# Interface edits in a nanobody designed against PemK

The target is the growth inhibitor PemK from Sphingomonas.

Target sequence: MKRGDVVIAAARGQFTGKPRPYVVVQGDWTLELAATVTLCPITTDLFGIGRVRVPVAAAPGTGLQADSEVEIDRITTLRRSNVAQVVGALPDTVMRRINRSLKNWLDL

Starting nanobody, numbered sequentially: QVQLVESGGGSVQAGGSLRLSCAASGYSLSTLVVGWFRQAPGKEREGVAALLSLVGLKYYADSVKGRFTVSLDNAKNTVYLQMNSLKPEDTALYYCAADRWDRSHDDPENPYAYWGQGTQVTVSA

Folding the sequences together gives this model.
Amino acid sequence: MKRGDVVIAAARGQFTGKPRPYVVVQGDWTLELAATVTLCPITTDLFGIGRVRVPVAAAPGTGLQADSEVEIDRITTLRRSNVAQVVGALPDTVMRRINRSLKNWLDL
Amino acid sequence: QVQLVESGGGSVQAGGSLRLSCAASGYSLSTLVVGWFRQAPGKEREGVAALLSLVGLKYYADSVKGRFTVSLDNAKNTVYLQMNSLKPEDTALYYCAADRWDRSHDDPENPYAYWGQGTQVTVSA
């Protein structure tokens, strides 16, 4: 599991919450050691608001079968044990847009 | 409004197989997360399998992994749970549940918005 991976996880545990896709936004240097992982949810409810949403096209390697948006404003941290599976990864171009949106959202 | 109806339950000897069906009306299951749950008498309800069509993922509890398979038939708007190598420990009332996976409703006691009424599976030794 590394930054930019698309994973399936549930906020309250694999079978106590709804599983859904997230992108890993935590730095790689901490992922091996941390009990938790920081993620942004991915949705097919397309609003097109670029400041808080980053579009992701369905493409080979992403694991996403529909055009989606990353919800920057819903960044969250889950227990690592709540992550069920890595299903793909987002391209570097999309991750750079996510980086910019995170900086803007967090005023960094 | 989504309505879910389970069927296919019954009695079987250990080692046998059953296929449960979850037929939906009112909304397409291909756009939802669908979960299978079970509850044995005197025990808490536990999740068994889930289907997340957006990413094409089928997801199983460790206790059933390799024995159970979930699938979707879009034309019939029906999700199946194929249960093989059944054990007496699999005896329970089985429910299907569905929700939009991007809805913020996340109640630990009721994580899905729509539930079927259940179908009984009994596995004899």

Nothing here rests on measurement; every structure and every effect on binding is predicted.

## Mutant 1

Together, the binder edits L52→W, V55→T and D106→F are predicted to impair binding relative to the starting design, which remains the incumbent. L52 and V55 originally rest against target I8, and D106 forms a salt bridge with target R12. The mutant has no reliable pose, but phenylalanine cannot preserve that charge pair.

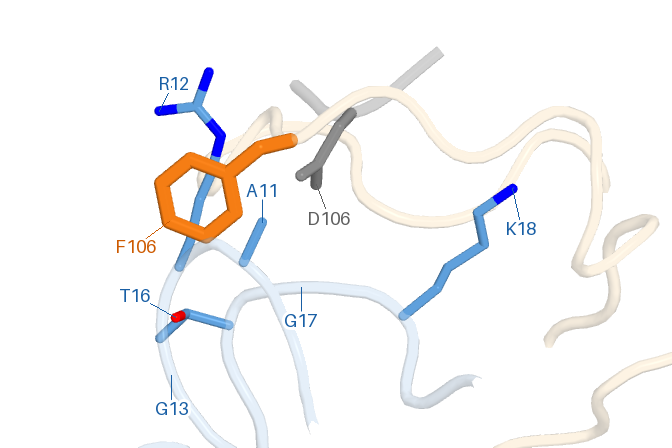
D106→F overlaid on the earlier pose, with the old side chain gray, the new one orange, and target residues including R12 and K18 blue. These views use one predicted model apiece and draw its polar contacts as dashes; only those that persist from model to model count as bonds in the text.

## Mutant 2

With Y59→I, D106→E and Y112→E, predicted binding is reduced. In the incumbent, Y59 contacts target A84 and Y112 contacts target K18. The new contacts are uncertain; losing either ring or lengthening the acid facing target R12 could be responsible.

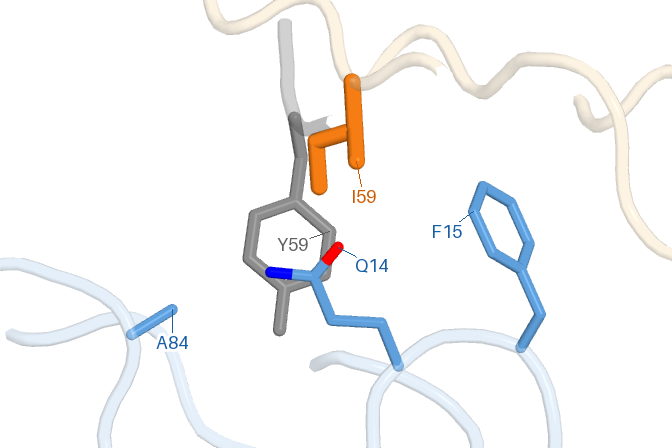
Y59→I beside target Q14, F15 and A84.

## Mutant 3

The pair L54→E and D99→E is computed to be unfavorable. L54 normally sits among target P21, T44 and A66, where a charge is probably costly to bury. Glutamate may also misalign the salt bridge from D99 to target K18, though no dependable pose confirms this.

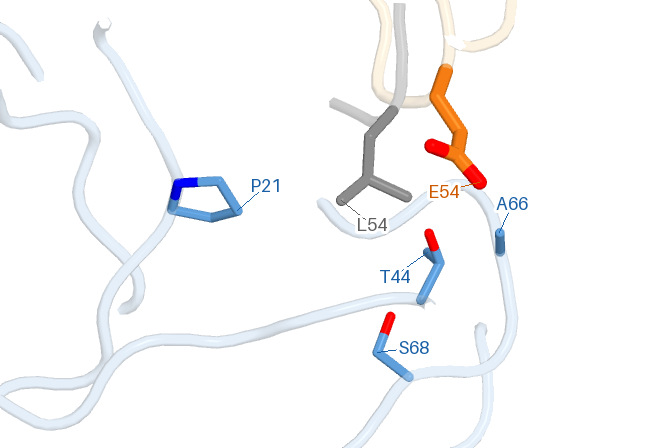
L54→E overlaid on the earlier pose, with target P21, T44, A66 and S68.

## Mutant 4

R100→S with Y112→D is inferior by the score. Both original residues engage target K18, R100 through a backbone hydrogen bond and Y112 through packing. The mutant cannot be placed reliably, but an acid may be a poor substitute for a ring lying along the lysine.

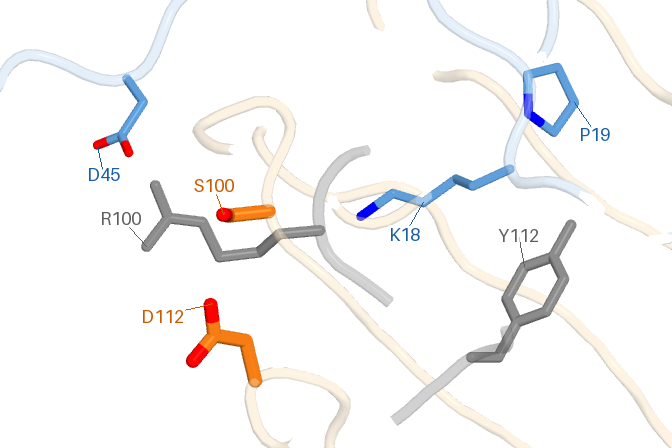
R100→S and Y112→D with target K18, P19 and D45.

## Mutant 5

Combining V55→I and D99→A is predicted to be harmful. Isoleucine adds bulk where V55 meets target I8 and P21, and alanine removes the charge paired with target K18. With the geometry unresolved, the lost salt bridge is only a plausible cause.

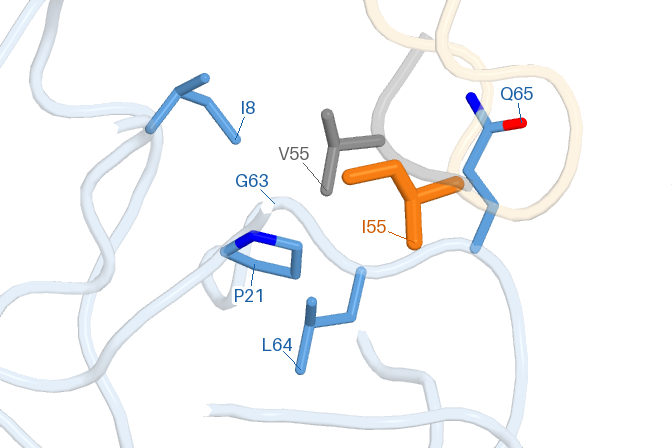
V55→I near target I8, P21, L64 and Q65.

## Mutant 6

L57→V and D102→N leave predicted binding essentially unchanged and are not kept. V57 makes firmer contact with target Q85, while N102 replaces a like-charge approach to target D45 with a hydrogen bond. These apparent gains do not explain the neutral result.

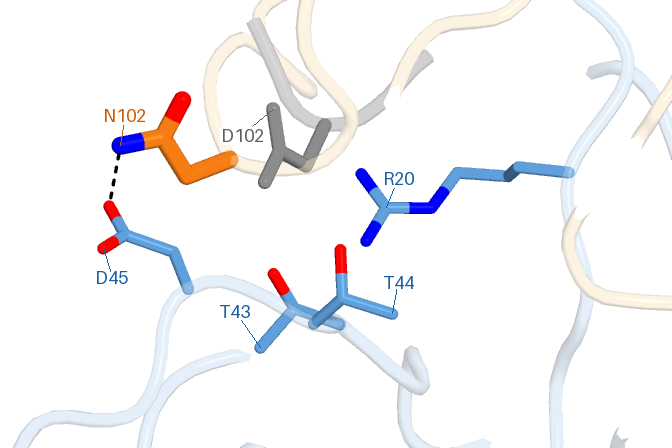
D102→N with target R20, T43, T44 and D45.

## Mutant 7

W101→I and D102→G are predicted to improve binding, and this mutant becomes the incumbent. Where tryptophan spans target R20, P21, T43 and T44, I101 contacts P21 and makes a backbone hydrogen bond to T43. Glycine removes the acid near target D45.

The pose shifts, bringing binder A50, L57 and P111 into new interactions with target T16, Q85 and K18, respectively. Since mutant 6 also removes the acid without net benefit, smaller side chains or added flexibility probably help CDR3 settle.

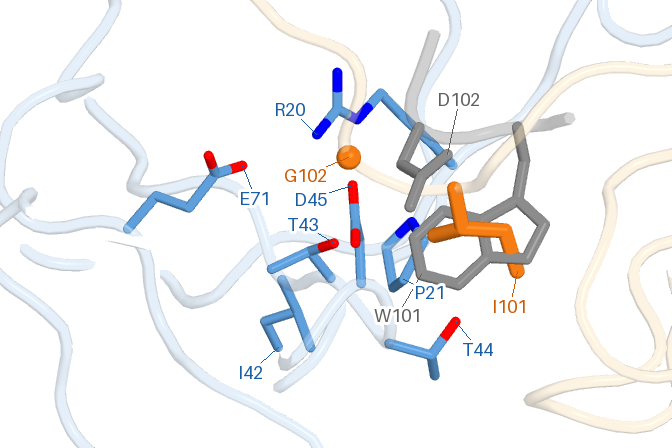
W101→I and D102→G amid target R20, P21, T43, T44 and D45.

## Mutant 8

Against the new incumbent, L52→F with G56→N is inferior by the score. L52 fits against target I8, P19 and R20, while G56 only grazes target Q65. No trustworthy pose emerges; the ring may crowd its site, or the loop may miss glycine's flexibility.

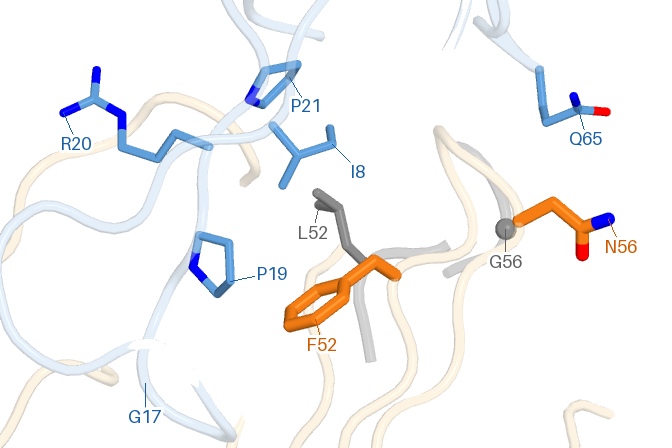
L52→F and G56→N with target I8, P19, R20 and Q65.

## Mutant 9

Predicted binding is reduced by L54→Y and E109→W. L54 nestles against target T44, L64 and A66, whereas E109 has no lasting partner. Tyrosine may therefore fit the leucine site poorly, although the mutant's placement is uncertain.

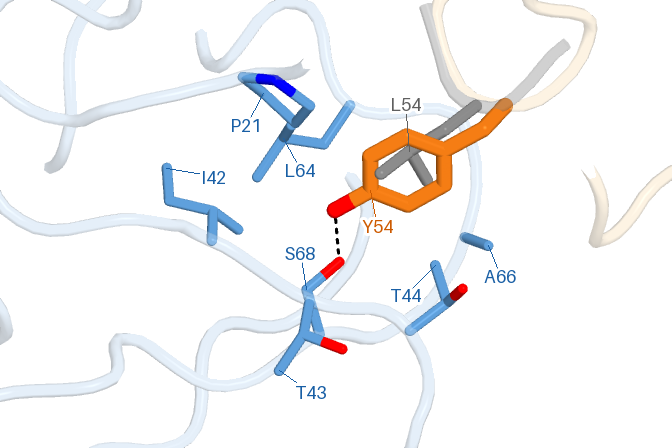
L54→Y among target P21, T44, L64 and A66.

## Mutant 10

Y59→A and Y112→N are computed to be strongly unfavorable together. In the incumbent, Y59 covers target I8, F15 and P19, and Y112 lies against target G17 and K18, hydrogen bonding to the G17 backbone. The new arrangement is undetermined, but both smaller residues probably sacrifice packing.

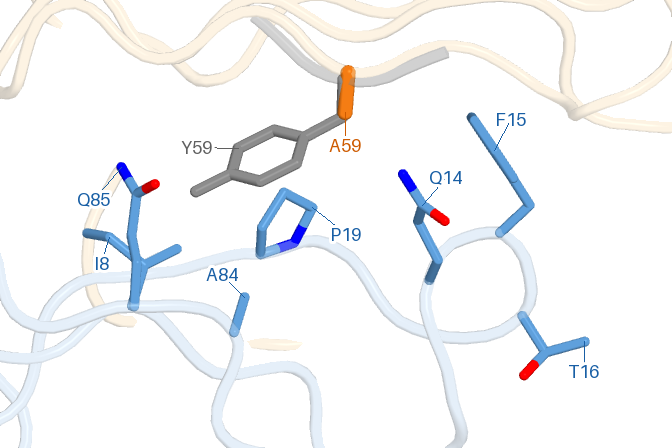
Y59→A near target I8, F15, P19 and Q85.

## Mutant 11

S53→E with D99→P is predicted to impair binding severely. S53 merely brushes target Q65, while D99 pairs with target K18. Proline removes that charge and may distort CDR3, an inference made without a credible pose.

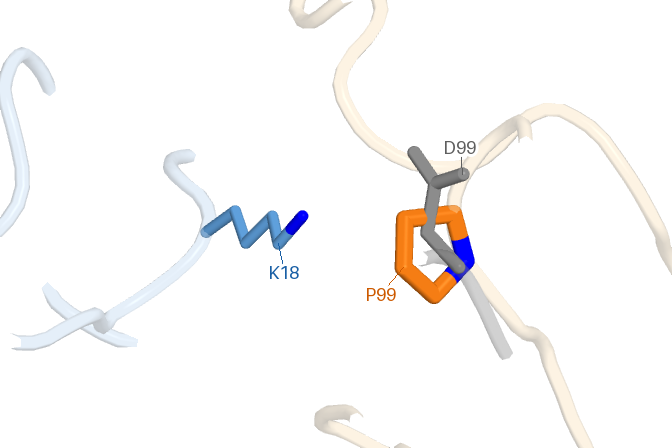
D99→P beside target K18.

## Mutant 12

With T31→N and S104→D, predicted binding is improved, and both edits carry forward. Binder position 31 stays in marginal contact with target T44. S104 scarcely reaches target R20 and R74, but D104 forms salt bridges with both. This charge pairing is the likelier source of the gain, though neither edit is tested alone.

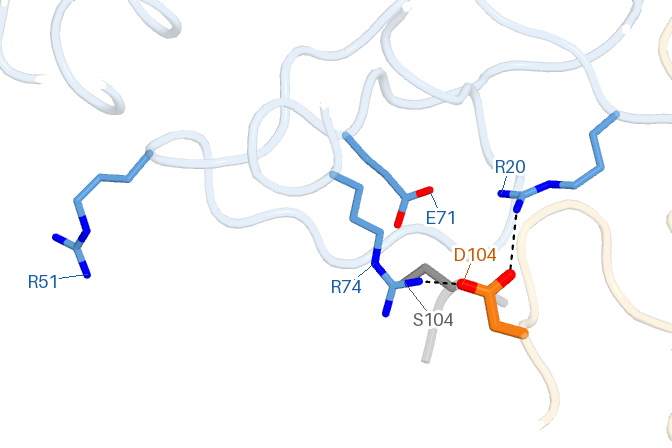
S104→D with target R20, R51, E71 and R74.

## Mutant 13

The combination of L52→E and S53→D is predicted to be harmful. E52 retains leucine's contacts with target I8 and P19, and position 53 still hardly meets target Q65. A carboxylate against nonpolar residues probably sheds water without a compensating partner.

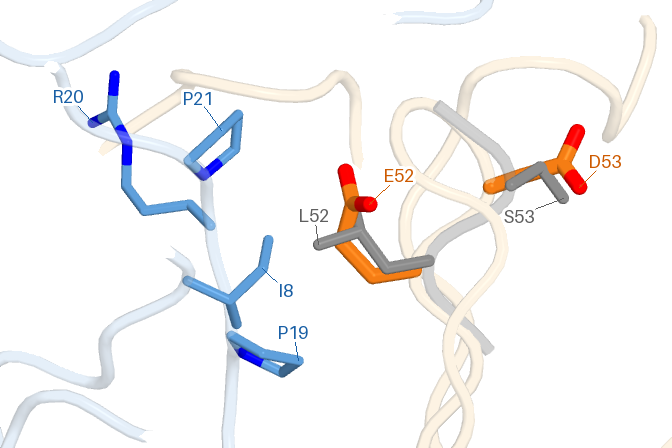
L52→E and S53→D with target I8, P19, R20 and P21.

## Mutant 14

Predicted binding is greatly reduced by V55→N, I101→W, G102→Y and Y112→A. The edits put a polar group where valine meets target I8, enlarge the loop near target R20 and P21, and remove the ring against target G17 and K18. Any could contribute, and the pose is unresolved.

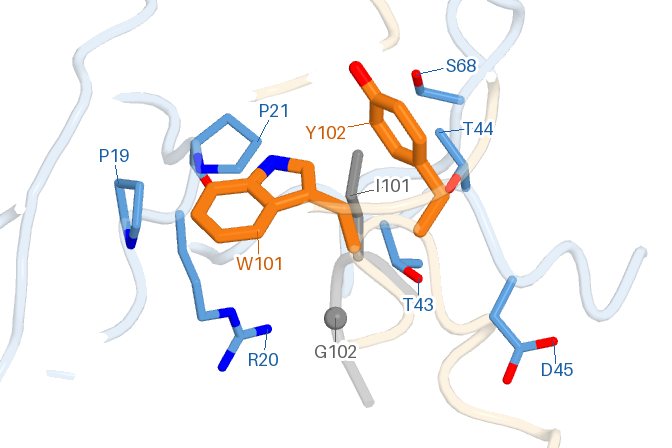
I101→W and G102→Y overlaid on the earlier pose, near target R20, P21, T43 and D45.

## Mutant 15

L52→W with D99→E is far inferior by the score. The original residues contact target I8 and P19, and target K18, respectively. Although the mutant lacks a reliable structure, both edits preserve broad chemical character while adding size, suggesting that at least one site demands a close fit.

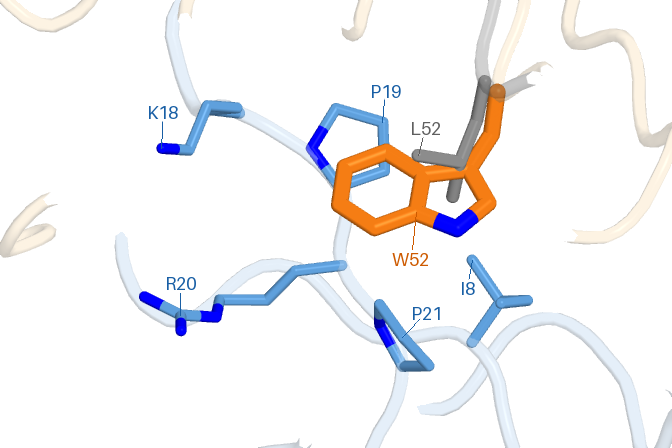
L52→W beside target I8, K18, P19, R20 and P21.

## Mutant 16

L52→I, K58→I and Y59→I are jointly predicted to be helpful and enter the incumbent. I52 keeps the contacts with target I8 and P19, and position 58 remains unengaged. I59 holds target F15 and P19 but gives up I8 and a hydrogen bond to Q85.

Binder V55 and L57 gain packing with target V87 and I8, respectively, while binder F37 and A50 lose contacts. The benefit may come from CDR2 repacking over this nonpolar patch. Y59→I also occurs in mutant 2, so its own contribution is unclear.

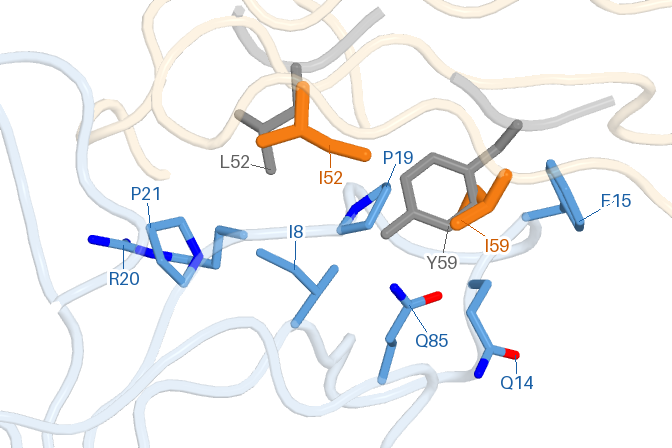
Y59→I and L52→I with target I8, F15, P19 and Q85.

## Mutant 17

The set V33→F, S53→Q and L54→Y is computed to be unfavorable. Binder positions 33 and 53 keep their partners. Y54 reaches target P21 and hydrogen bonds to the target I42 backbone, but loses target L64 and A66. Binder I101 also loses target P21, suggesting that the added bulk disturbs neighboring packing.

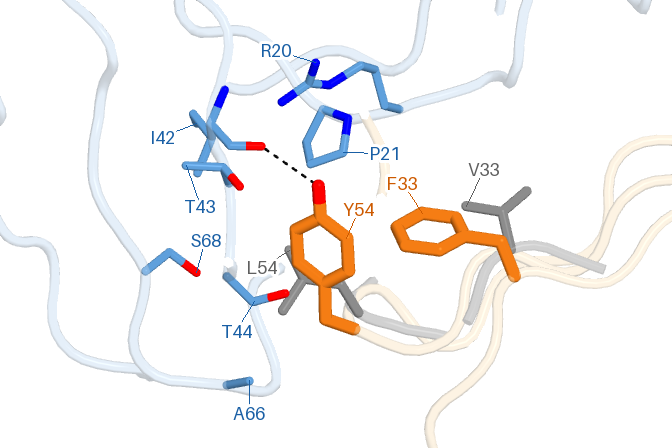
L54→Y and V33→F with target P21, I42, T44 and A66.

## Mutant 18

D99→Q and I101→S are predicted to impair binding sharply. Q99 still touches target K18 but forms no salt bridge, and S101 trades packing against target P21 for a backbone hydrogen bond to K18. A new salt bridge from binder D104 to that lysine apparently fails to compensate.

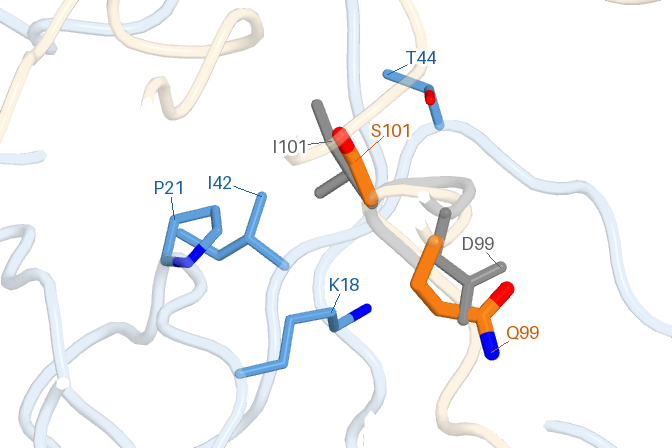
I101→S and D99→Q with target K18, P21, I42 and T44.

## Mutant 19

The mutant carrying L29→F, L32→Y, G56→D and H105→S is superior by the score and becomes the incumbent. D56 rests against target Q65, which glycine only skims, and binder G47 gains a backbone hydrogen bond with target F15. S105 lightly touches target R12. Positions 29 and 32 still lack steady contacts, so any effect of theirs is probably indirect.

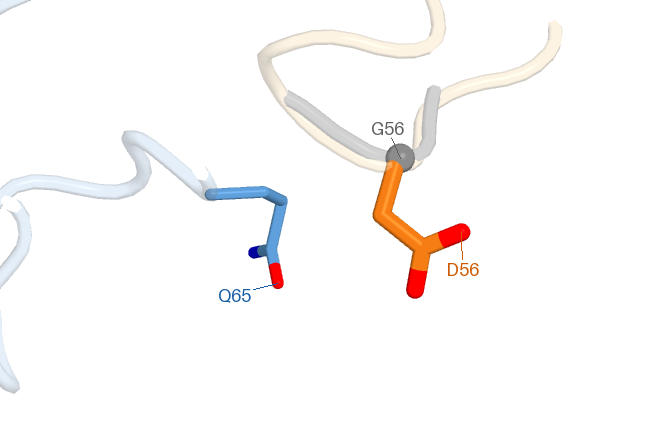
G56→D beside target Q65.

## Final design and target preferences

Mutant 19 is the best design, with predicted binding greatly improved over the start. It combines the edits of mutants 7, 12, 16 and 19.

Final sequence: QVQLVESGGGSVQAGGSLRLSCAASGYSFSNYVVGWFRQAPGKEREGVAALISLVDLIIYADSVKGRFTVSLDNAKNTVYLQMNSLKPEDTALYYCAADRIGRDSDDPENPYAYWGQGTQVTVSA

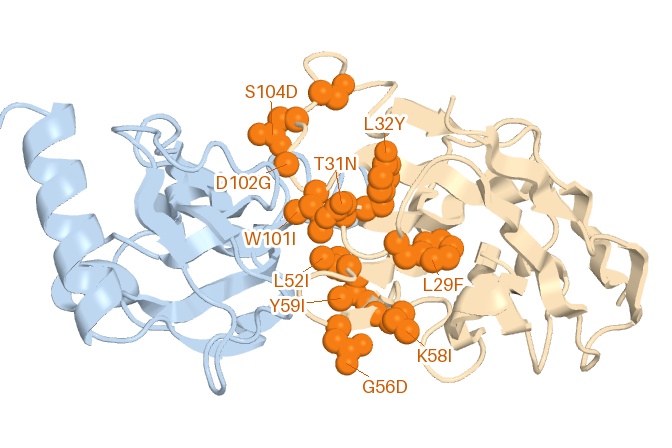
The final complex, with the target pale blue, the binder pale orange, and side chains differing from the start as orange spheres.

Because every mutant combines edits, preferences at single positions are inferences. In CDR2, the predictions favor aliphatic side chains: I52, V55, L57 and I59 cover the target patch of I8, F15, P19 and V87, while L54 fits against target T44, L64 and A66 and pairs its backbone with target Q65.

In CDR3, they favor precisely placed aspartates, with D99 facing target K18 and D104 bridging target R20 and R74. Binder Y112 supplies a ring against the same lysine, and the compact I101 and G102 allow packing with target P21 alongside backbone hydrogen bonds to target K18 and R20.

The predictions argue against aromatic or acidic residues at binder positions 52 and 54, and against replacing D99 or Y112. Even on this partly basic surface, an added acid appears unhelpful where it displaces nonpolar packing.